Student: The target is PaREP6, from the TACK group, with this sequence: MEKWKKLEEEAREIRRSEADWNFIESQPPKIRAALKFYVETGDLYVASRIADMSIEEFNDLRKRAGIPNVC

The starting design is this nanobody, numbered sequentially along its chain: QVQLQESGGGLVQAGGSLRLSCKASGIIDSIILMTWYRQAPGKERELVALIDDKGRSNTVDSVKGRFTISRDNVQNTVYLEMNNLKPEDTAVYYCNAFSHVGRRDYWGQGTQVTVSS

Here is the predicted structure of the unmutated complex.
Amino acid sequence: MEKWKKLEEEAREIRRSEADWNFIESQPPKIRAALKFYVETGDLYVASRIADMSIEEFNDLRKRAGIPNVC
Amino acid sequence: QVQLQESGGGLVQAGGSLRLSCKASGIIDSIILMTWYRQAPGKERELVALIDDKGRSNTVDSVKGRFTISRDNVQNTVYLEMNNLKPEDTAVYYCNAFSHVGRRDYWGQGTQVTVSS
Repeated sequence: MEKWKKLEEEAREIRRSEADWNFIESQPPKIRAALKFYVETGDLYVASRIADMSIEEFNDLRKRAGIPNVC
Repeated sequence: QVQLQESGGGLVQAGGSLRLSCKASGIIDSIILMTWYRQAPGKERELVALIDDKGRSNTVDSVKGRFTISRDNVQNTVYLEMNNLKPEDTAVYYCNAFSHVGRRDYWGQGTQVTVSS
């Protein structure tokens, strides 16, 4: 496995393990989809577009969801 | 600058399958996210599935396990494979493309999916 792929997998696992899944699962479907996308990818910009939010607004949402900013 | 054409809709019996296509043309190199939405009569348009320019995808919980989104980068087409269709899936399905250039959304005209019991 290439080094960068291993780092991505490790970051993904940290995001998954730290996330507040009760908060995430309580969100409306679009917001839930955006948060789950961020957990899997760490891509703040694309996730913000899924949620129809600015990057700033989505970053605040990410924090509320307990998802660390690790990539 | 971007044109989207949906196809593949139609009438199908409950339990059946359909594959929707969304072909993108024009200045498409800037598209970073393709999304399927649907809108049933009298209801708000709702997210169904998404796929980004790196092939990372997601579906909403209500269709998870039944719908699959995929893309063909050679034909610049995004597909929504819909299996085990239910009457509740009846809607007009819309394709959306988001371009990071100018931060613009482009919409197709929609394709009707009707699932009879």

How does it sit?

Tutor: All the structures and outcomes here are computed predictions, not measurements. The nanobody rests against a mostly helical surface. In CDR1, Ile32 packs against target Tyr45 and Leu33 against target Ile50. In CDR2, Leu50 touches target Phe37 and Ile50, while Asp52 lies against Phe37, near the like-charged target Asp43. Binder Arg56 reaches across target Phe37 and Thr41 to a salt bridge with that Asp43, which is in a loop. Binder Asn58 hydrogen-bonds to the backbone of target Ala33, and Phe98 in CDR3 leans on target Arg49.

The framework takes part too. Leu47 meets target Lys30, and Asp61 forms salt bridges with target Arg32 and Lys36, close to the negative target Glu25.

Student: What does D52I/R56L do to the binder?

Tutor: Predicted affinity is far lower. Both CDR2 residues contact target Phe37 in the starting design, so hydrophobic replacements might seem suitable, but the mutant has no reliable pose. Leucine cannot form the salt bridge with target Asp43, a plausible cause, though the pair cannot separate the effects of its mutations.

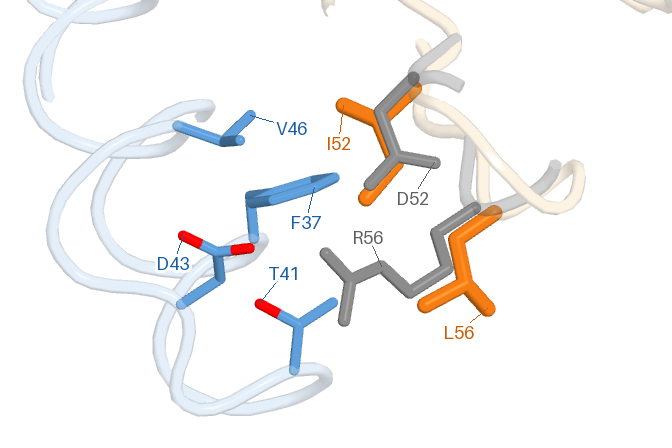
D52I/R56L overlaid on the earlier pose near target Phe37, Thr41 and Asp43, with old side chains gray, new ones orange and target residues blue. These views use one predicted model apiece and draw its polar contacts as dashes; a bond that most other predictions lack is treated as absent in the text.

Student: And I32V/D52R?

Tutor: It ranks far worse, and its placement is uncertain. Valine shortens the side chain that meets target Tyr45. Arginine at 52 could in principle attract target Asp43, but it also puts a bulky positive group near the binder's own Arg56. Either mutation could be responsible.

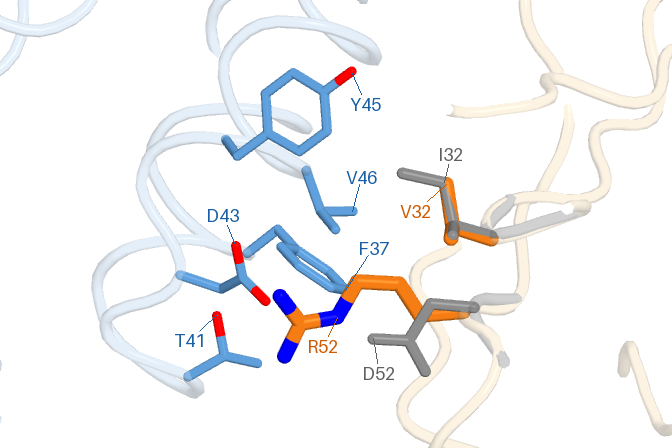
I32V/D52R overlaid on the earlier pose, with target Phe37, Asp43 and Tyr45.

Student: What about R56T alone?

Tutor: That is expected to be a much weaker binder, with no dependable pose. Arginine offers a long stem to lie along target Phe37 and Thr41 and a positive tip to pair with Asp43. Threonine is short and neutral, so it probably does neither job.

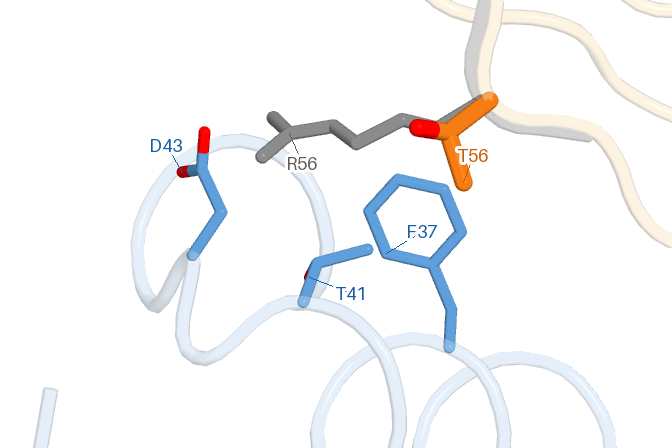
R56T overlaid on the earlier pose beside target Phe37, Thr41 and Asp43.

Student: How does R103K fare in CDR3?

Tutor: It is predicted to be tolerated, ranking about level with the start. Arginine and lysine both only graze target Tyr45 and carry the same charge, so little changes. The starting design remains the running best.

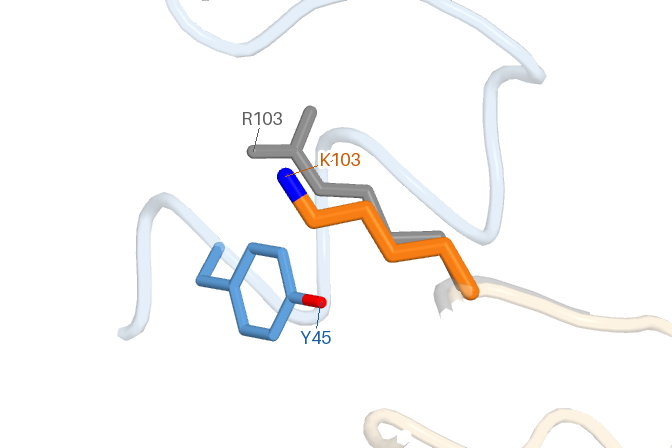
R103K beside target Tyr45.

Student: What happens with L33Y?

Tutor: The mutant ranks worse. Binder Leu33 makes a hydrophobic contact with target Ile50, whereas the tyrosine version cannot be placed with confidence. A rigid ring with a polar hydroxyl may fit poorly where a branched aliphatic side chain sits.

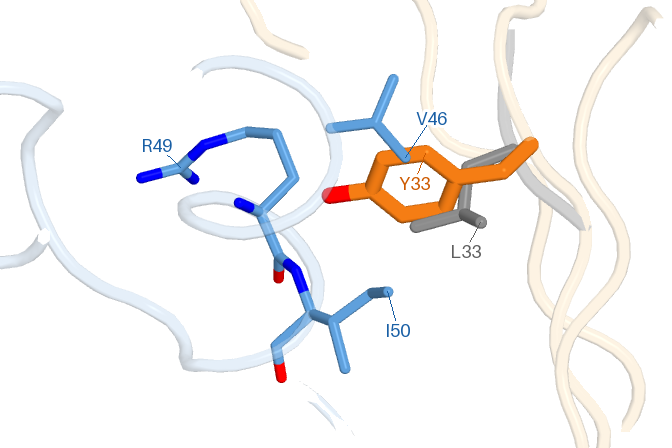
L33Y overlaid on the earlier pose near target Val46, Arg49 and Ile50.

Student: And F98I?

Tutor: Predicted affinity is lower. Isoleucine still packs against target Arg49, so the contacts alone do not explain the drop. A flat aromatic ring can interact favorably with arginine's positive guanidinium group, and that may be what isoleucine lacks.

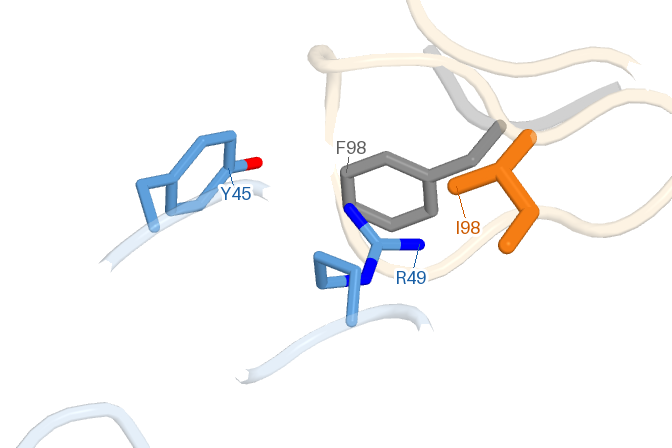
F98I with target Tyr45 and Arg49.

Student: How does L33F compare with the start?

Tutor: It is predicted to be severely damaging, and no convincing pose emerges. Phenylalanine has no hydroxyl, so polarity cannot be the whole trouble with rings here. The space by target Ile50 seems to suit leucine's size and shape.

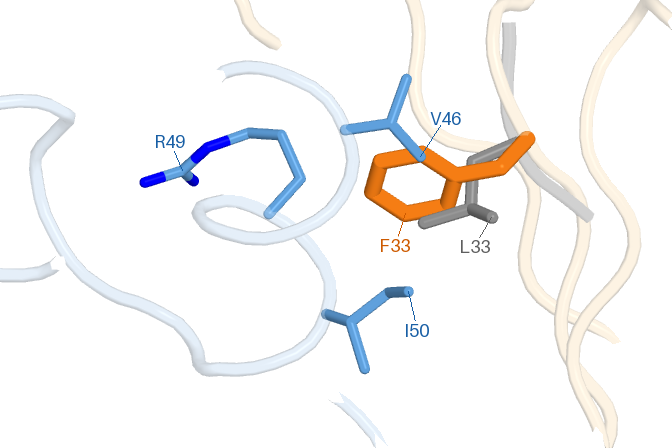
L33F overlaid on the earlier pose near target Val46, Arg49 and Ile50.

Student: What of L33N/L50V?

Tutor: This pair ranks far worse, without a trustworthy pose. Both original leucines touch target Ile50, and binder Leu50 also touches target Phe37. Making one polar and the other shorter probably erodes that hydrophobic patch, though their shares are unknown.

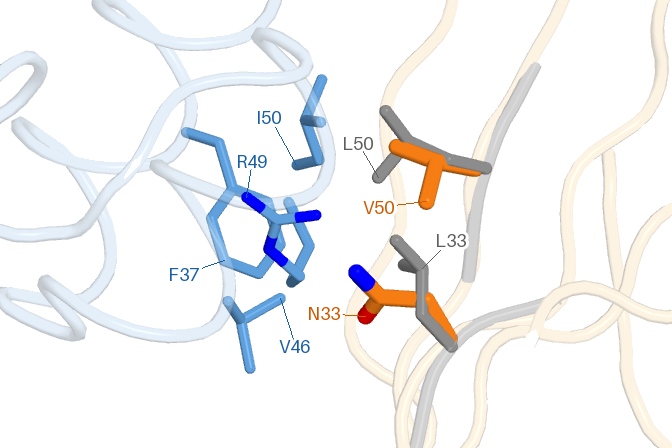
L33N/L50V overlaid on the earlier pose, with target Phe37, Val46 and Ile50.

Student: What does R56Y give?

Tutor: A much lower predicted affinity, and an unresolved binding position. Tyrosine is large and could in principle pack against target Phe37, but it has no positive charge for target Asp43. Bulk alone apparently cannot replace arginine.

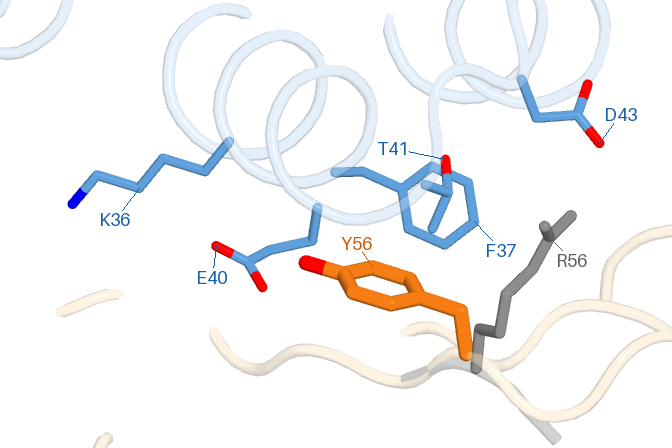
R56Y overlaid on the earlier pose near target Phe37, Thr41 and Asp43.

Student: And I32V/R56N?

Tutor: It is expected to be a far weaker binder, again with no settled pose. Asparagine can hydrogen-bond but lacks the reach and charge of Arg56 toward target Asp43. Since other replacements at 56 are damaging alone, this says little about valine beside target Tyr45.

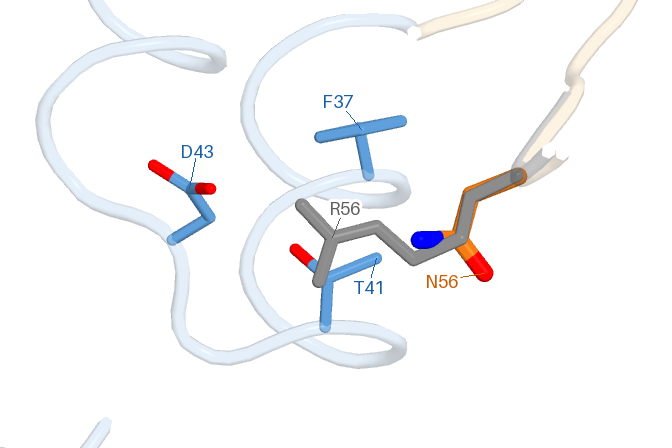
R56N overlaid on the earlier pose beside target Phe37, Thr41 and Asp43.

Student: How about L33F/F98E?

Tutor: The combination ranks far worse. Glutamate could conceivably pair with target Arg49, where binder Phe98 packs, but there is no reliable pose to show it. L33F, at the contact with target Ile50, already causes a large drop alone, so F98E cannot be judged separately.

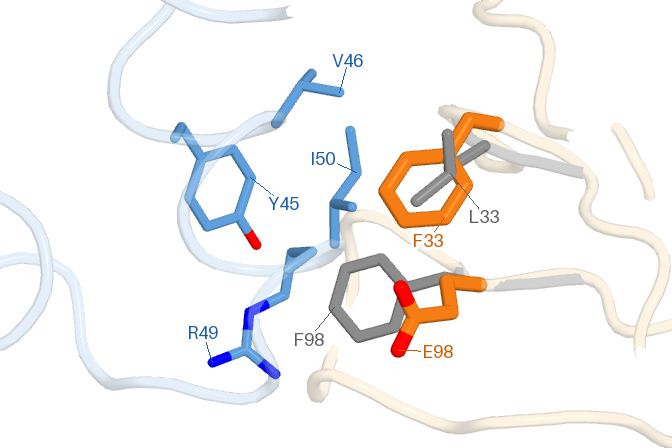
L33F/F98E overlaid on the earlier pose, with target Tyr45, Arg49 and Ile50.

Student: What does H100D do?

Tutor: Predicted affinity is much higher. Histidine at this CDR3 position only brushes target Tyr45, while aspartate packs against it and forms a hydrogen bond. A carboxylate is a good acceptor for a tyrosine hydroxyl, which likely turns a marginal contact into a specific one. H100D is carried forward as the running best.

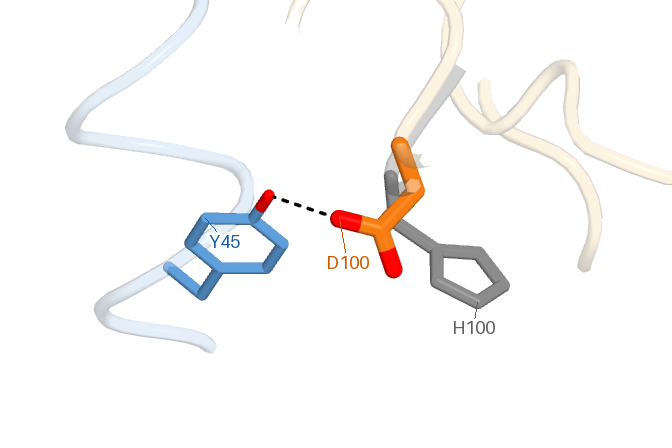
H100D beside target Tyr45.

Student: What is the effect of R56T on this background?

Tutor: It ranks far worse than the running best, and the pose becomes uncertain. Binder Asp100 evidently cannot make up for removing the arginine that packs against target Phe37 and Thr41 and pairs with Asp43.

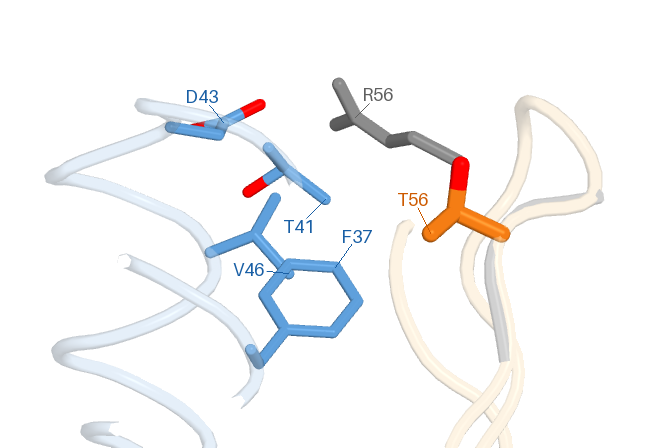
R56T overlaid on the earlier pose near target Phe37, Thr41, Asp43 and Val46.

Student: And I32L/G102L?

Tutor: Together they are predicted to be damaging. Binder Leu32 keeps the contact with target Tyr45 and adds Val46, while position 102 has no steady target contact as glycine or leucine. Binder Leu47 leaves target Lys30, and binder Asp52 is no longer close to target Asp43. These changes give no clear explanation. CDR3 may need glycine's flexibility, but that is an inference.

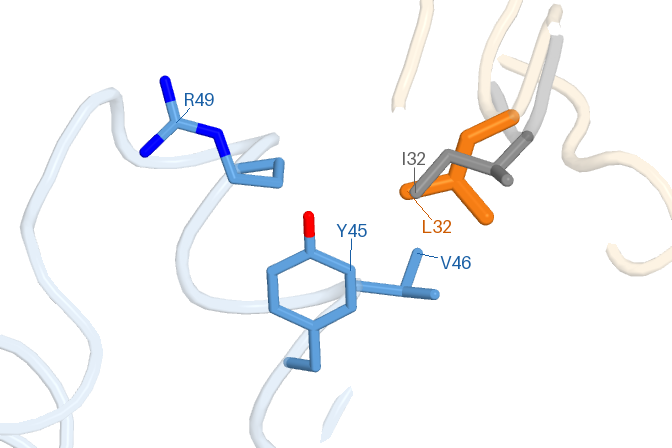
I32L with target Tyr45, Val46 and Arg49.

Student: What about I32L/N58Y?

Tutor: This mutant ranks better. Binder Leu32 now packs against target Tyr45, Val46 and Arg49. At 58, asparagine's hydrogen bond to the backbone of target Ala33 gives way to tyrosine packing against Ala33 and Lys36, whose long aliphatic stem can suit a ring.

The binder loses the Leu47 contact with target Lys30 and the Asp61 salt bridge with target Arg32, but its Asp52 also escapes the nearby negative charge of target Asp43. Broader packing plausibly outweighs the losses, though neither mutation can be credited alone. Both join H100D in the running best.

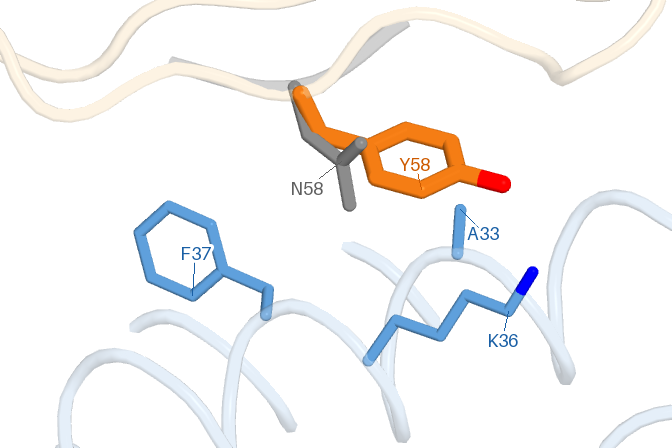
N58Y with target Ala33, Lys36 and Phe37.

Student: How does D105H fare?

Tutor: It is expected to be a weaker binder than the running best. Asp105 in CDR3 has no steady target contact, and histidine only skims the target's Asp52. The contacts do not account for the result.

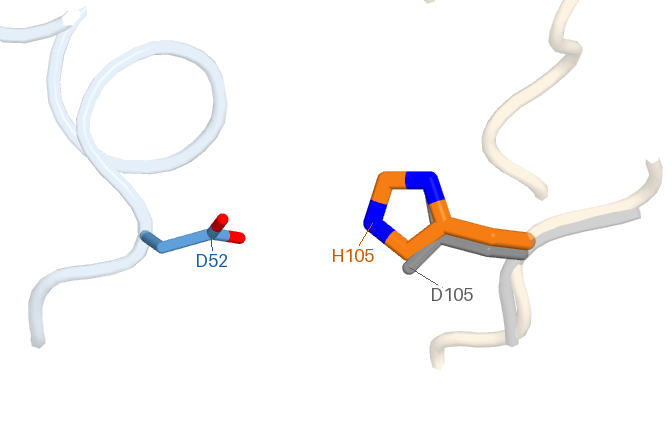
D105H beside target Asp52.

Student: And R56Q/Y58F?

Tutor: Predicted affinity is far lower. Glutamine still packs against target Phe37 and Thr41 but loses Asp43 and the salt bridge. Phenylalanine keeps tyrosine's contacts with target Ala33 and Lys36. The pose shifts, separating binder Leu33 from target Ile50 and binder Asp52 from target Phe37. The missing charge is the likelier cause, given the other mutants at 56, but Y58F is not isolated.

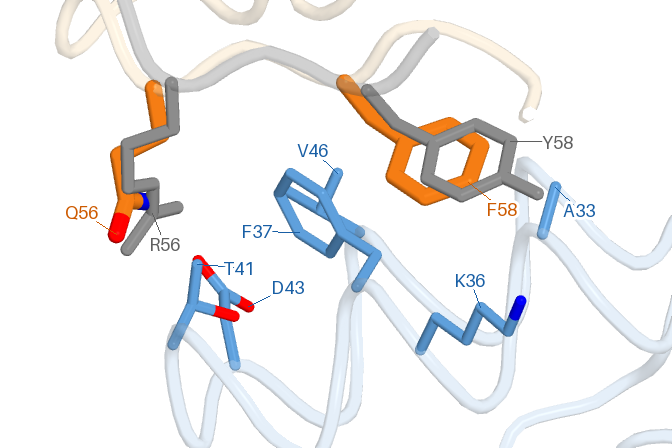
R56Q/Y58F with target Ala33, Lys36, Phe37, Thr41 and Asp43.

Student: What does S57T do?

Tutor: Predicted affinity is essentially unchanged. Serine and threonine at this CDR2 position each touch target Phe37 only lightly, so the added methyl group seems to contribute little. The mutation is not carried forward.

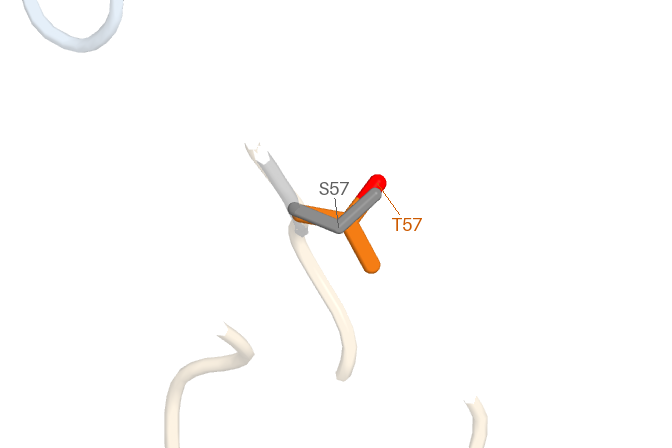
S57T, with no target residue close enough to be drawn.

Student: Which design is best overall?

Tutor: The one carrying I32L/N58Y/H100D, which ranks far better than the start and has a confidently predicted interface: QVQLQESGGGLVQAGGSLRLSCKASGIIDSILLMTWYRQAPGKERELVALIDDKGRSYTVDSVKGRFTISRDNVQNTVYLEMNNLKPEDTAVYYCNAFSDVGRRDYWGQGTQVTVSS

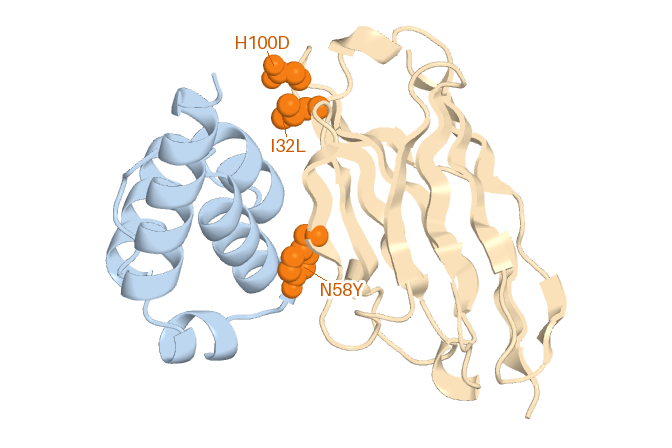
The whole final complex, with the target pale blue, the binder pale orange and side chains that differ from the start as orange spheres.

Student: So what does this target want from a binder?

Tutor: The predictions favor a long, positive side chain at binder position 56, lying across target Phe37 and Thr41 and pairing with Asp43. Every mutant lacking that arginine ranks far worse. They also favor aspartate at 100 to hydrogen-bond with target Tyr45, the clearest gain from a single mutation.

Around these, they favor leucines at binder positions 33 and 50 against target Ile50 and Phe37, and phenylalanine at 98 against target Arg49. Binder Leu32, on target Tyr45, Val46 and Arg49, and binder Tyr58, on target Ala33 and Lys36, are supported as a pair. Binder Asp52 against Phe37 and Asp61 paired with Lys36 persist, though their individual worth is unknown. Positions 57 and 103 accept conservative swaps.

The predictions argue against neutral residues at 56, aromatic rings at 33, trading the ring at 98 for isoleucine, and shrinking or polarizing the leucine patch. They also suggest caution at CDR3 positions 102 and 105, where mutants rank worse even though the original residues make no steady contact with the target.